Researcher: The target is a bacterial KaiB domain-containing protein: MDETPRRTYVLRLYVTGTTARSVHAISNARRICDAHYTDDYELEVIDLYQHPEAAREHQIIAAPTLVKIMPGPIRRIIGDLSDEPRALEALGIVQRKSTNRTGKDD

The starting minibinder is: SSEREKLIKEIKEMKKFLVEQKKMFSELVKKNKKGEAKDLAWSMADTRKAHEEFMAEFREEIAKKEKELNS

Co-folded model of the target and the binder:
């Protein structure tokens, strides 16, 4: 068992207040990370109404936006992540299918 | 009052953000034309639409704060 000092996956979700889109994005991002990264991720939620300066580092030009910072390459996904297959593809998550399964084991 | 001064500062920072956003979006468009925006999962058309909606939402929030200021 390797005791690494940091999480493998580092993500940041940029939102604007408590809009329905922001709430959906937070819920969807957590669900995706739990399902595919389990407990090996860090997800920081940043409200651009409170911290507008935070948009500069990763050139955030829309909200909600999810950024996968680590591992590289950096990926930016605009939207509330409601289209989960699209979001997984954008994150580079390979969706596993056995030859005899149709996605029932997640 | 102190609360009024805080609100004035918040509005100023949000307006500065809008100016910076126009520059950021222009830079993204340039990166996309050079093939350097591969970390963007959306089309440039969808990205522009999302950006315009974001800017409009942010301006509405500024307007609400200005109304609170009674200016």
């Amino acid at each position: 068992m390797d005791e690494t000092p940091r999480r493998t996956y580092v993500l940041r979700l940029y939102v604007t207040g408590t809009t329905a889109r922001s709430v959906h994005a937070i819920s969807n991002a957590r669900r995706i990370c739990d399902a595919h990264y389990t407990d090996d991720y860090e997800l920081e939620v940043i409200d651009l109404y409170q911290h507008p300066e935070a948009a500069r580092e990763h050139q955030i030009i829309a909200a909600p936006t999810l950024v996968k910072i680590m591992p590289g390459p950096i990926r930016r996904i605009i939207g509330d992540l409601s289209d989960e297959p699209r979001a997984l593809e954008a994150l580079g998550i390979v969706q596993r299918k056995s030859t005899n399964r149709t996605g029932k084991d997640d | 009052s102190s609360e009024r001064e805080k609100l004035i500062k918040e509005i100023k920072e949000m307006k500065k953000f809008l100016v910076e956003q126009k520059k950021m979006f222009s830079e993204l468009v340039k990166k996309n034309k050079k093939g350097e925006a591969k970390d963007l999962a959306w089309s440039m058309a969808d990205t522009r639409k999302a950006h315009e909606e974001f800017m409009a939402e942010f301006r509405e929030e500024i307007a609400k704060k200005e109304k609170e200021l009674n200016s």

Modeller: Every structure and outcome here is computed, and none is confirmed by experiment.

Researcher: Would the D39W variant, changed in the binder's loop, bind more weakly or more strongly than the starting design?

Modeller: Probably neither; the predictions are roughly equal. D39 forms a salt bridge with the target's R76, and tryptophan lies against that arginine instead, perhaps trading one useful contact for another. The starting design remains the parent sequence.

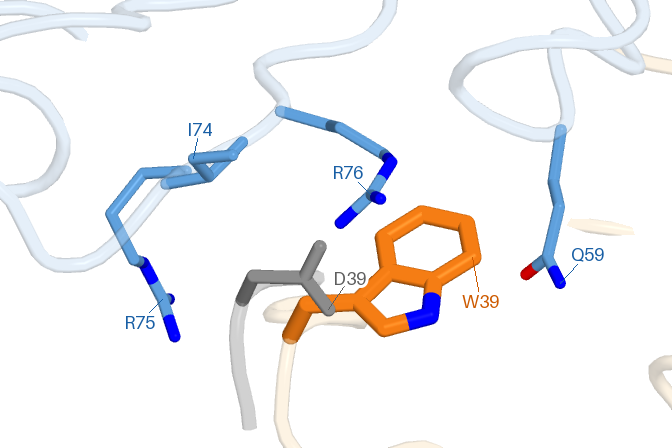
D39W beside target residues Q59, I74, R75 and R76, with the old side chain gray, the new one orange and the target's residues blue. In every panel, a dashed line is a polar contact in that particular model; the text counts only contacts that most of the models share.

Researcher: What is the net effect of F17Y, in the binder's first helix?

Modeller: A predicted loss in binding, so F17 stays. Both rings touch the target's P52, but tyrosine exchanges A55 for E53. The added hydroxyl may suit this small nonpolar patch poorly.

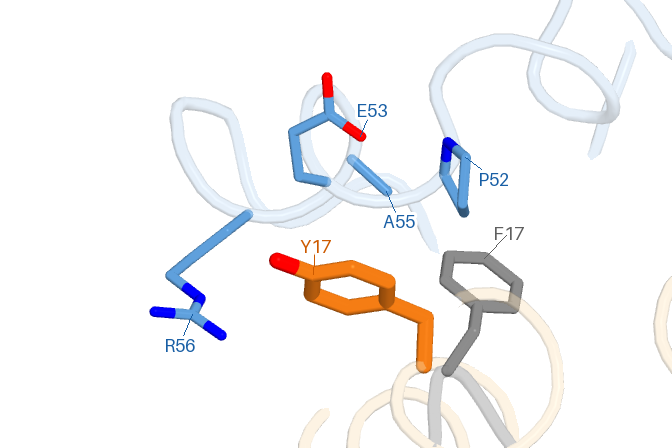
F17Y with target residues P52, E53, A55 and R56.

Researcher: What's the binding outcome of Q21F with A50F, one swap in each helix?

Modeller: A predicted improvement, and both join the parent sequence. Position 21 gives up a hydrogen bond to the target's I60 backbone and contact with I61 to rest on A55. F50 settles against the target's I78, which alanine only grazes. Burying more nonpolar surface plausibly helps, though neither swap can take the credit alone.

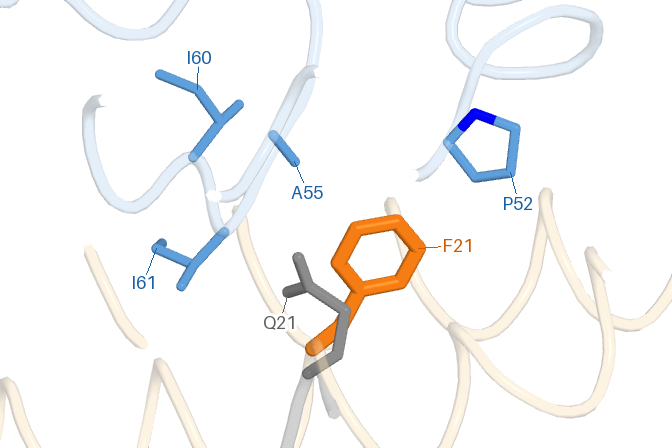
Q21F with target residues P52, A55, I60 and I61.

Researcher: Explain what E13V in the first helix and E53D in the second do together.

Modeller: They impair modelled binding and are dropped. The binder's E53 has a salt bridge to the target's R21, which aspartate loses, perhaps for lack of reach. V13 only brushes the target's Y49, and the binder's F21 leaves the target's A55. Either swap could be responsible.

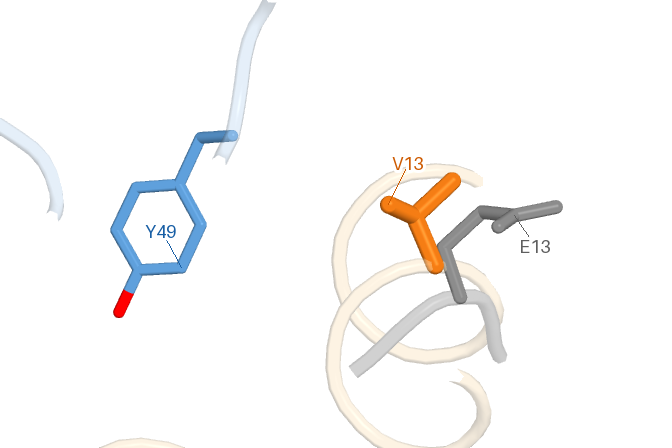
E13V near the target's Y49, with the old binder laid onto the new pose.

Researcher: Briefly, what is the expected effect of E10Q, in the first helix?

Modeller: It is expected to enhance binding, and it is kept. Glutamate hardly reaches the target's Q50, whereas glutamine hydrogen-bonds to the backbone of Y49. An amide can donate a hydrogen bond and a carboxylate cannot, which probably explains the gain.

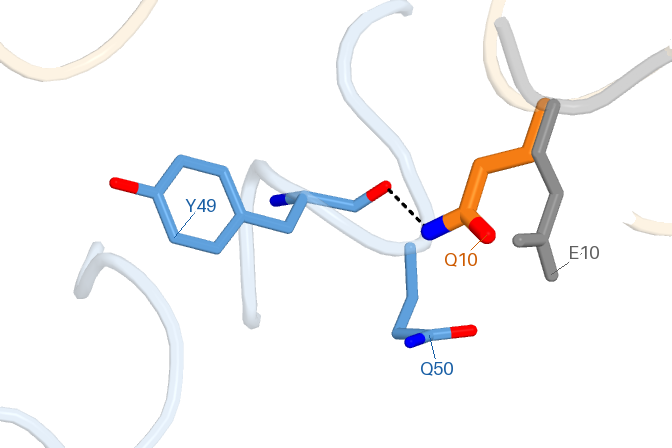
E10Q with target residues Y49 and Q50.

Researcher: Would Q10S with E13V, in that same helix, bind more weakly or more strongly than the parent sequence?

Modeller: More weakly, by prediction, so neither is kept. Serine loses the bond to the target's Y49 backbone, presumably being too short. V13 removes a negative charge near the target's E53 and touches P52, and the binder's loop gains backbone bonds to the target's R76, apparently without compensating. The separate effects of the swaps are unresolved.

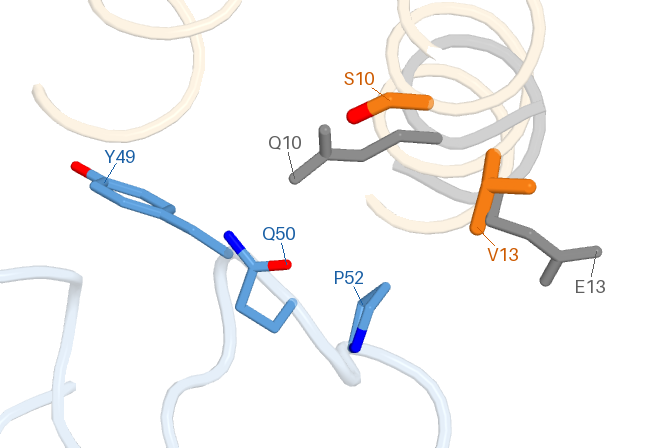
Q10S and E13V with target residues Y49, Q50 and P52.

Researcher: What is the net effect of F54H, in the second helix?

Modeller: A large predicted loss, so F54 stays. It nestles among the target's T16, L48, I61, A62 and A63. Histidine keeps only the alanines, though it hydrogen-bonds to the A63 backbone. This mostly nonpolar pocket seems to reward filling more than polar bonding.

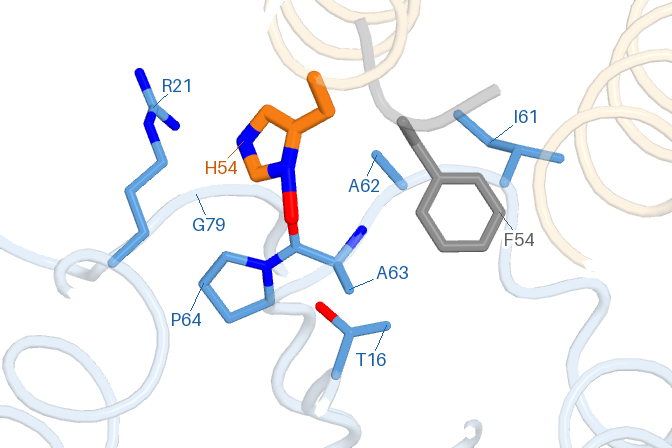
F54H with target residues including T16, I61, A62 and A63.

Researcher: What's the outcome of E20K in the first helix with F50Y in the second?

Modeller: No meaningful shift is predicted, and the parent sequence stands. K20 puts a positive charge near the target's R56, while Y50 keeps the target's I78 and adds G79. Repulsion and extra packing might cancel, or both might matter little.

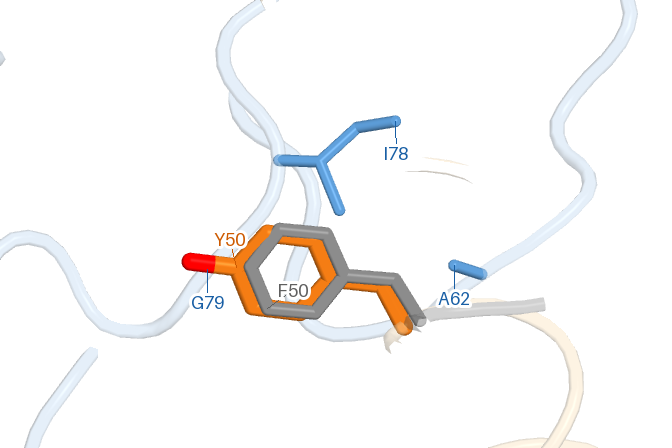
F50Y with target residues A62, I78 and G79.

Researcher: Explain what E57W and E61F, both in the second helix, do to binding.

Modeller: They severely impair it in the prediction and are discarded. W57 leans on the target's Y49 and P52, while F61 loses the glutamate's packing against Y49. The binder shifts, and its Q10 and M14 lose their hold on that tyrosine too. The added bulk may not fit the earlier arrangement.

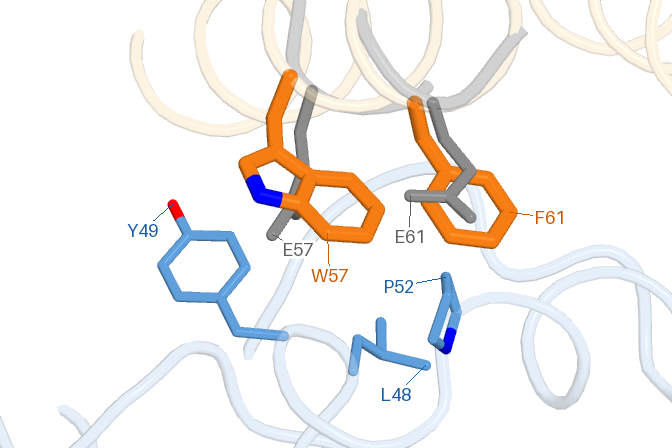
E57W and E61F with target residues L48, Y49 and P52, with the old binder laid onto the new pose.

Researcher: In short, what should I expect from F21W, in the first helix?

Modeller: It is expected to diminish binding greatly, so F21 stays. Tryptophan retains the target's A55, adds P52 and hydrogen-bonds to the I60 backbone. Those contacts look favorable and don't explain the loss.

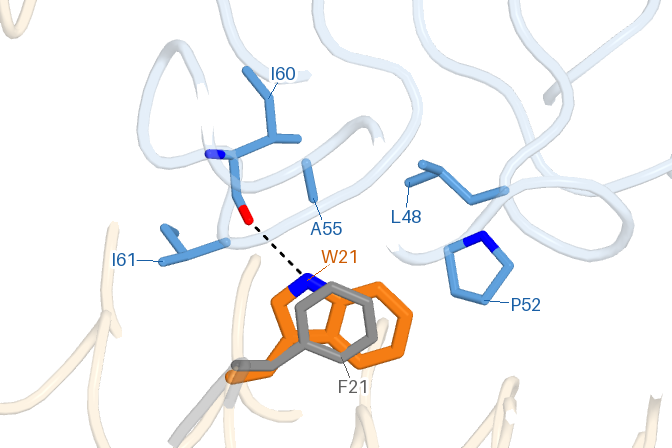
F21W with target residues including P52, A55 and I60.

Researcher: Would E57T, in the second helix, weaken or strengthen binding?

Modeller: Neither, by prediction, and E57 stays. Glutamate and threonine both just skim the target's T16, T19 and Y49, so there seems little to gain or lose.

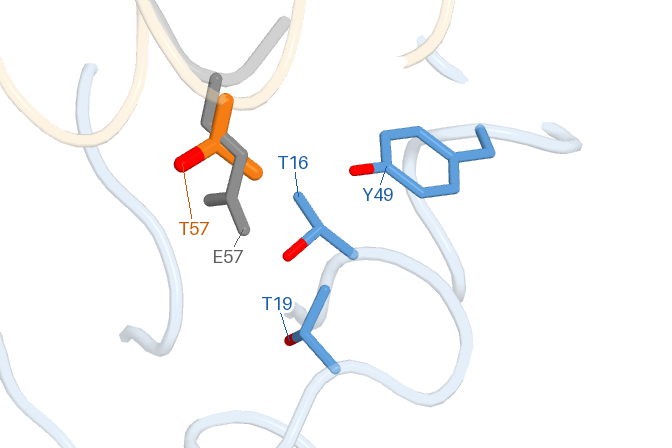
E57T with target residues T16, T19 and Y49.

Researcher: What is the net effect of F54M on the parent sequence?

Modeller: A computed loss in binding, so it is dropped. Methionine holds the target's I61, A62 and A63 but loses T16 and L48. It costs less than histidine, suggesting that nonpolar character helps here and that the broad phenyl ring fills the pocket better than either.

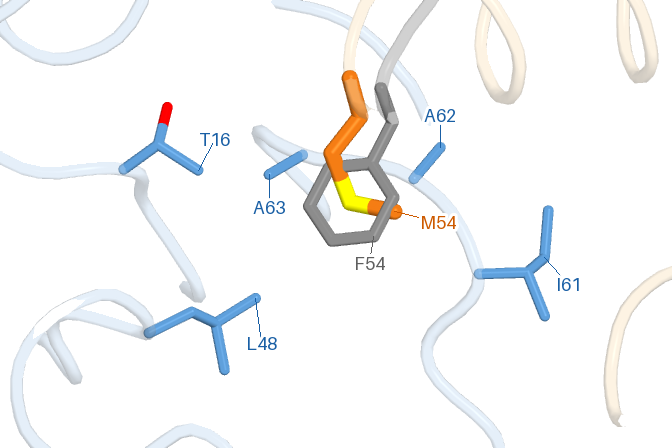
F54M with target residues T16, L48, I61, A62 and A63.

Researcher: What's the outcome of the trial pairing M14I and F17Y, in the first helix?

Modeller: A large predicted reduction, and neither is kept. Methionine lies against the target's Y49, which the shorter, branched isoleucine scarcely reaches. Y17 keeps the target's P52, E53 and R56. F17Y alone is unfavorable in the starting design, so the blame cannot simply go to M14I.

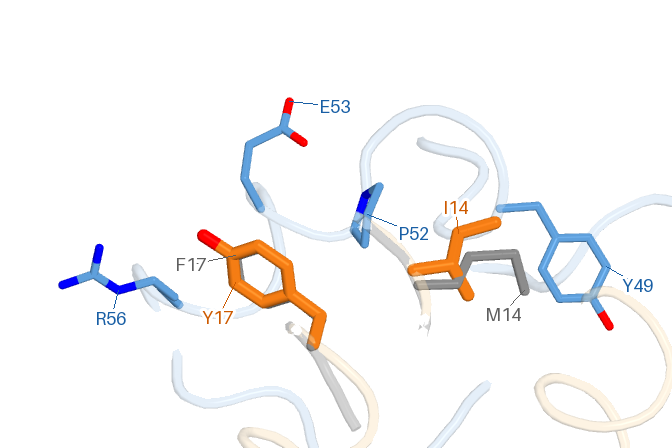
M14I and F17Y with target residues Y49, P52, E53 and R56.

Researcher: Explain what H51V, in the second helix, does to binding.

Modeller: It sharply impairs predicted binding, so H51 stays. Histidine rests on the target's I61 and hydrogen-bonds to its backbone. Valine still touches I61 but has neither the bond nor the ring, and may be too small a substitute.

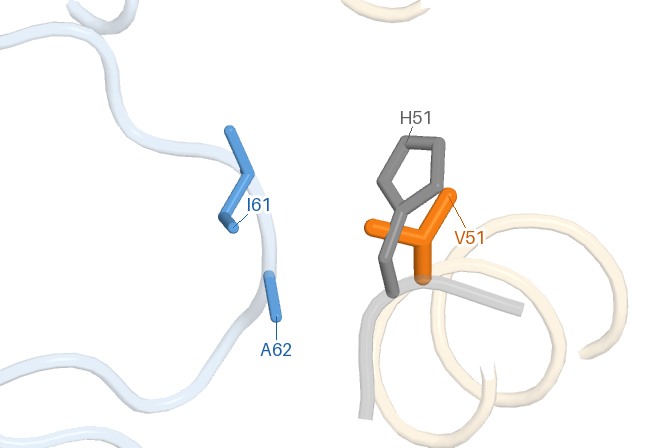
H51V with target residues I61 and A62.

Researcher: What is the expected effect of F21W together with H51F?

Modeller: Much weaker binding is expected, and both are dropped. W21 now meets the target's T16, L48 and I61, while F51 touches I61 without the backbone bond. The binder's Q10 and M14 lose the target's Y49. Since F21W alone is very costly, this trial says little about H51F.

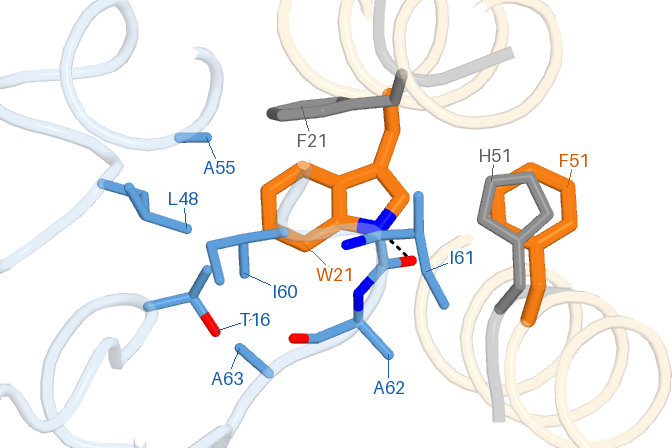
F21W and H51F with target residues including T16, L48, A55 and I61.

Researcher: Would the H51Y variant bind more weakly or more strongly than the parent sequence?

Modeller: About equally, by prediction, and H51 stays. Tyrosine also sits on the target's I61 without the backbone bond, so that bond appears dispensable. Set beside valine, this suggests that a sizable ring, perhaps one with a polar group, matters more.

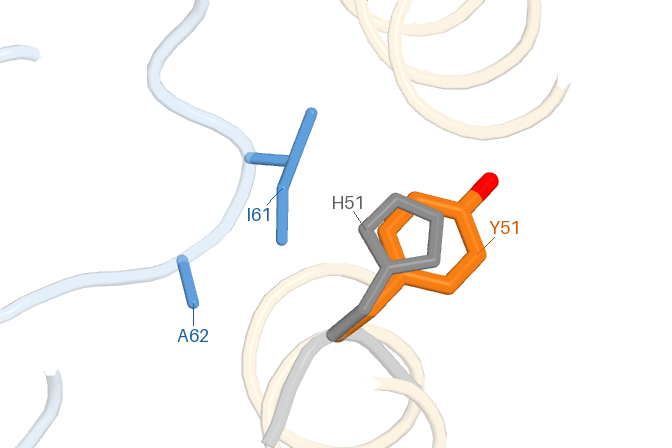
H51Y with target residues I61 and A62.

Researcher: What is the net effect of E57W by itself?

Modeller: A large predicted loss, so it is discarded. Where glutamate makes only glancing contact, tryptophan presses on the target's T19 and R21, and the binder's Q10 loses its bond to the target's Y49. As threonine is tolerated, the likely trouble is bulk disturbing how the binder sits.

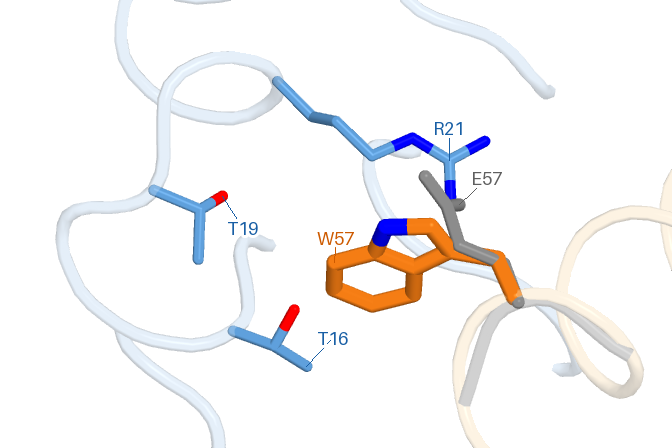
E57W with target residues T16, T19 and R21, with the old binder laid onto the new pose.

Researcher: What's the binding outcome of M24F, in the first helix?

Modeller: A predicted improvement, which is carried forward. Phenylalanine keeps the target's A55 and Q59 and adds R56; a flat ring may cover the long arginine and glutamine side chains better. Elsewhere, the binder's E27 and A41 gain hydrogen bonds to the target's Q59 and R86 respectively, while its D39 loses the salt bridge to the target's R76.

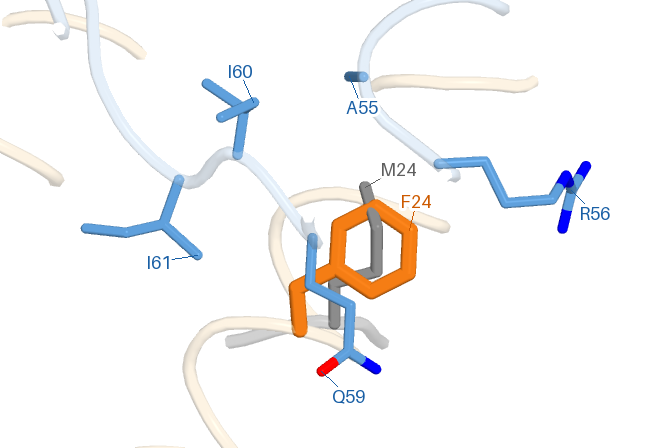
M24F with target residues including A55, R56 and Q59.

Researcher: Explain what W42N, in the binder's loop, does to binding.

Modeller: It enhances modelled binding and is kept. Both residues hydrogen-bond to the target's I78 backbone, but asparagine tucks against I78 itself, whereas tryptophan leans on R86. The binder's D39 gains a backbone-to-backbone bond with the target's R76, and its F24 and L28 reach the target's I61. The smaller residue may let the loop lie closer along the target's strand.

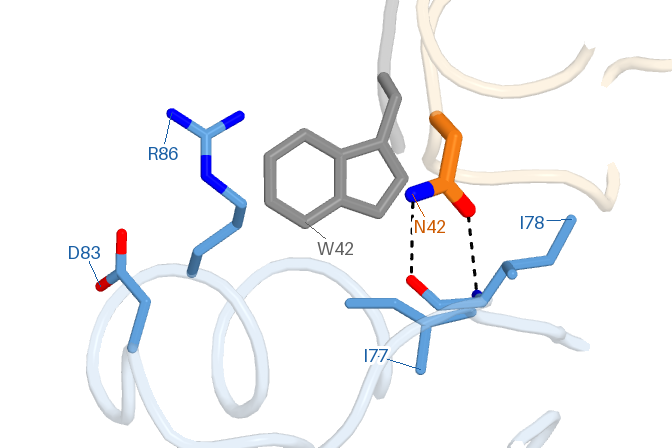
W42N with target residues I77, I78, D83 and R86.

Researcher: Which design is best overall?

Modeller: The one carrying E10Q, Q21F, M24F, W42N and A50F. It is predicted to bind far better than the starting design, with a confidently modelled interface.

Its sequence is: SSEREKLIKQIKEMKKFLVEFKKFFSELVKKNKKGEAKDLANSMADTRKFHEEFMAEFREEIAKKEKELNS

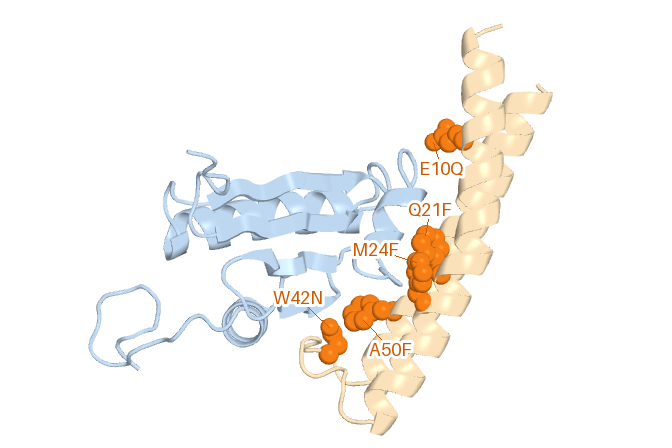
The final complex, with the target pale blue, the binder pale orange and the side chains that differ from the start as orange spheres.

Researcher: What does this target want from a binder?

Modeller: The predictions favor rings of the right size over the nonpolar surface around the target's L48, I61, A62 and A63. On the binder, that means phenylalanine at 54 and histidine or tyrosine at 51. The binder's F25, L28 and F58 also cover this area, though no trial varies them. Phenylalanines at binder positions 17, 21 and 24 suit the target's stretch from P52 to Q59. The binder's F50 covers the target's I78, although its benefit is seen only together with Q21F.

Around that core, the predictions favor amides that reach the target's backbone: the binder's Q10 to the target's Y49, and its N42 to the target's I78. They also lean toward keeping the binder's M14 against the target's Y49 and its E53 paired with the target's R21, though that evidence comes from double swaps.

They argue against tryptophan at binder positions 21 and 57, tyrosine at 17, valine at 51, and histidine or methionine at 54. Extra contacts alone are a poor guide, since a larger side chain can touch more of the target and still lower predicted binding.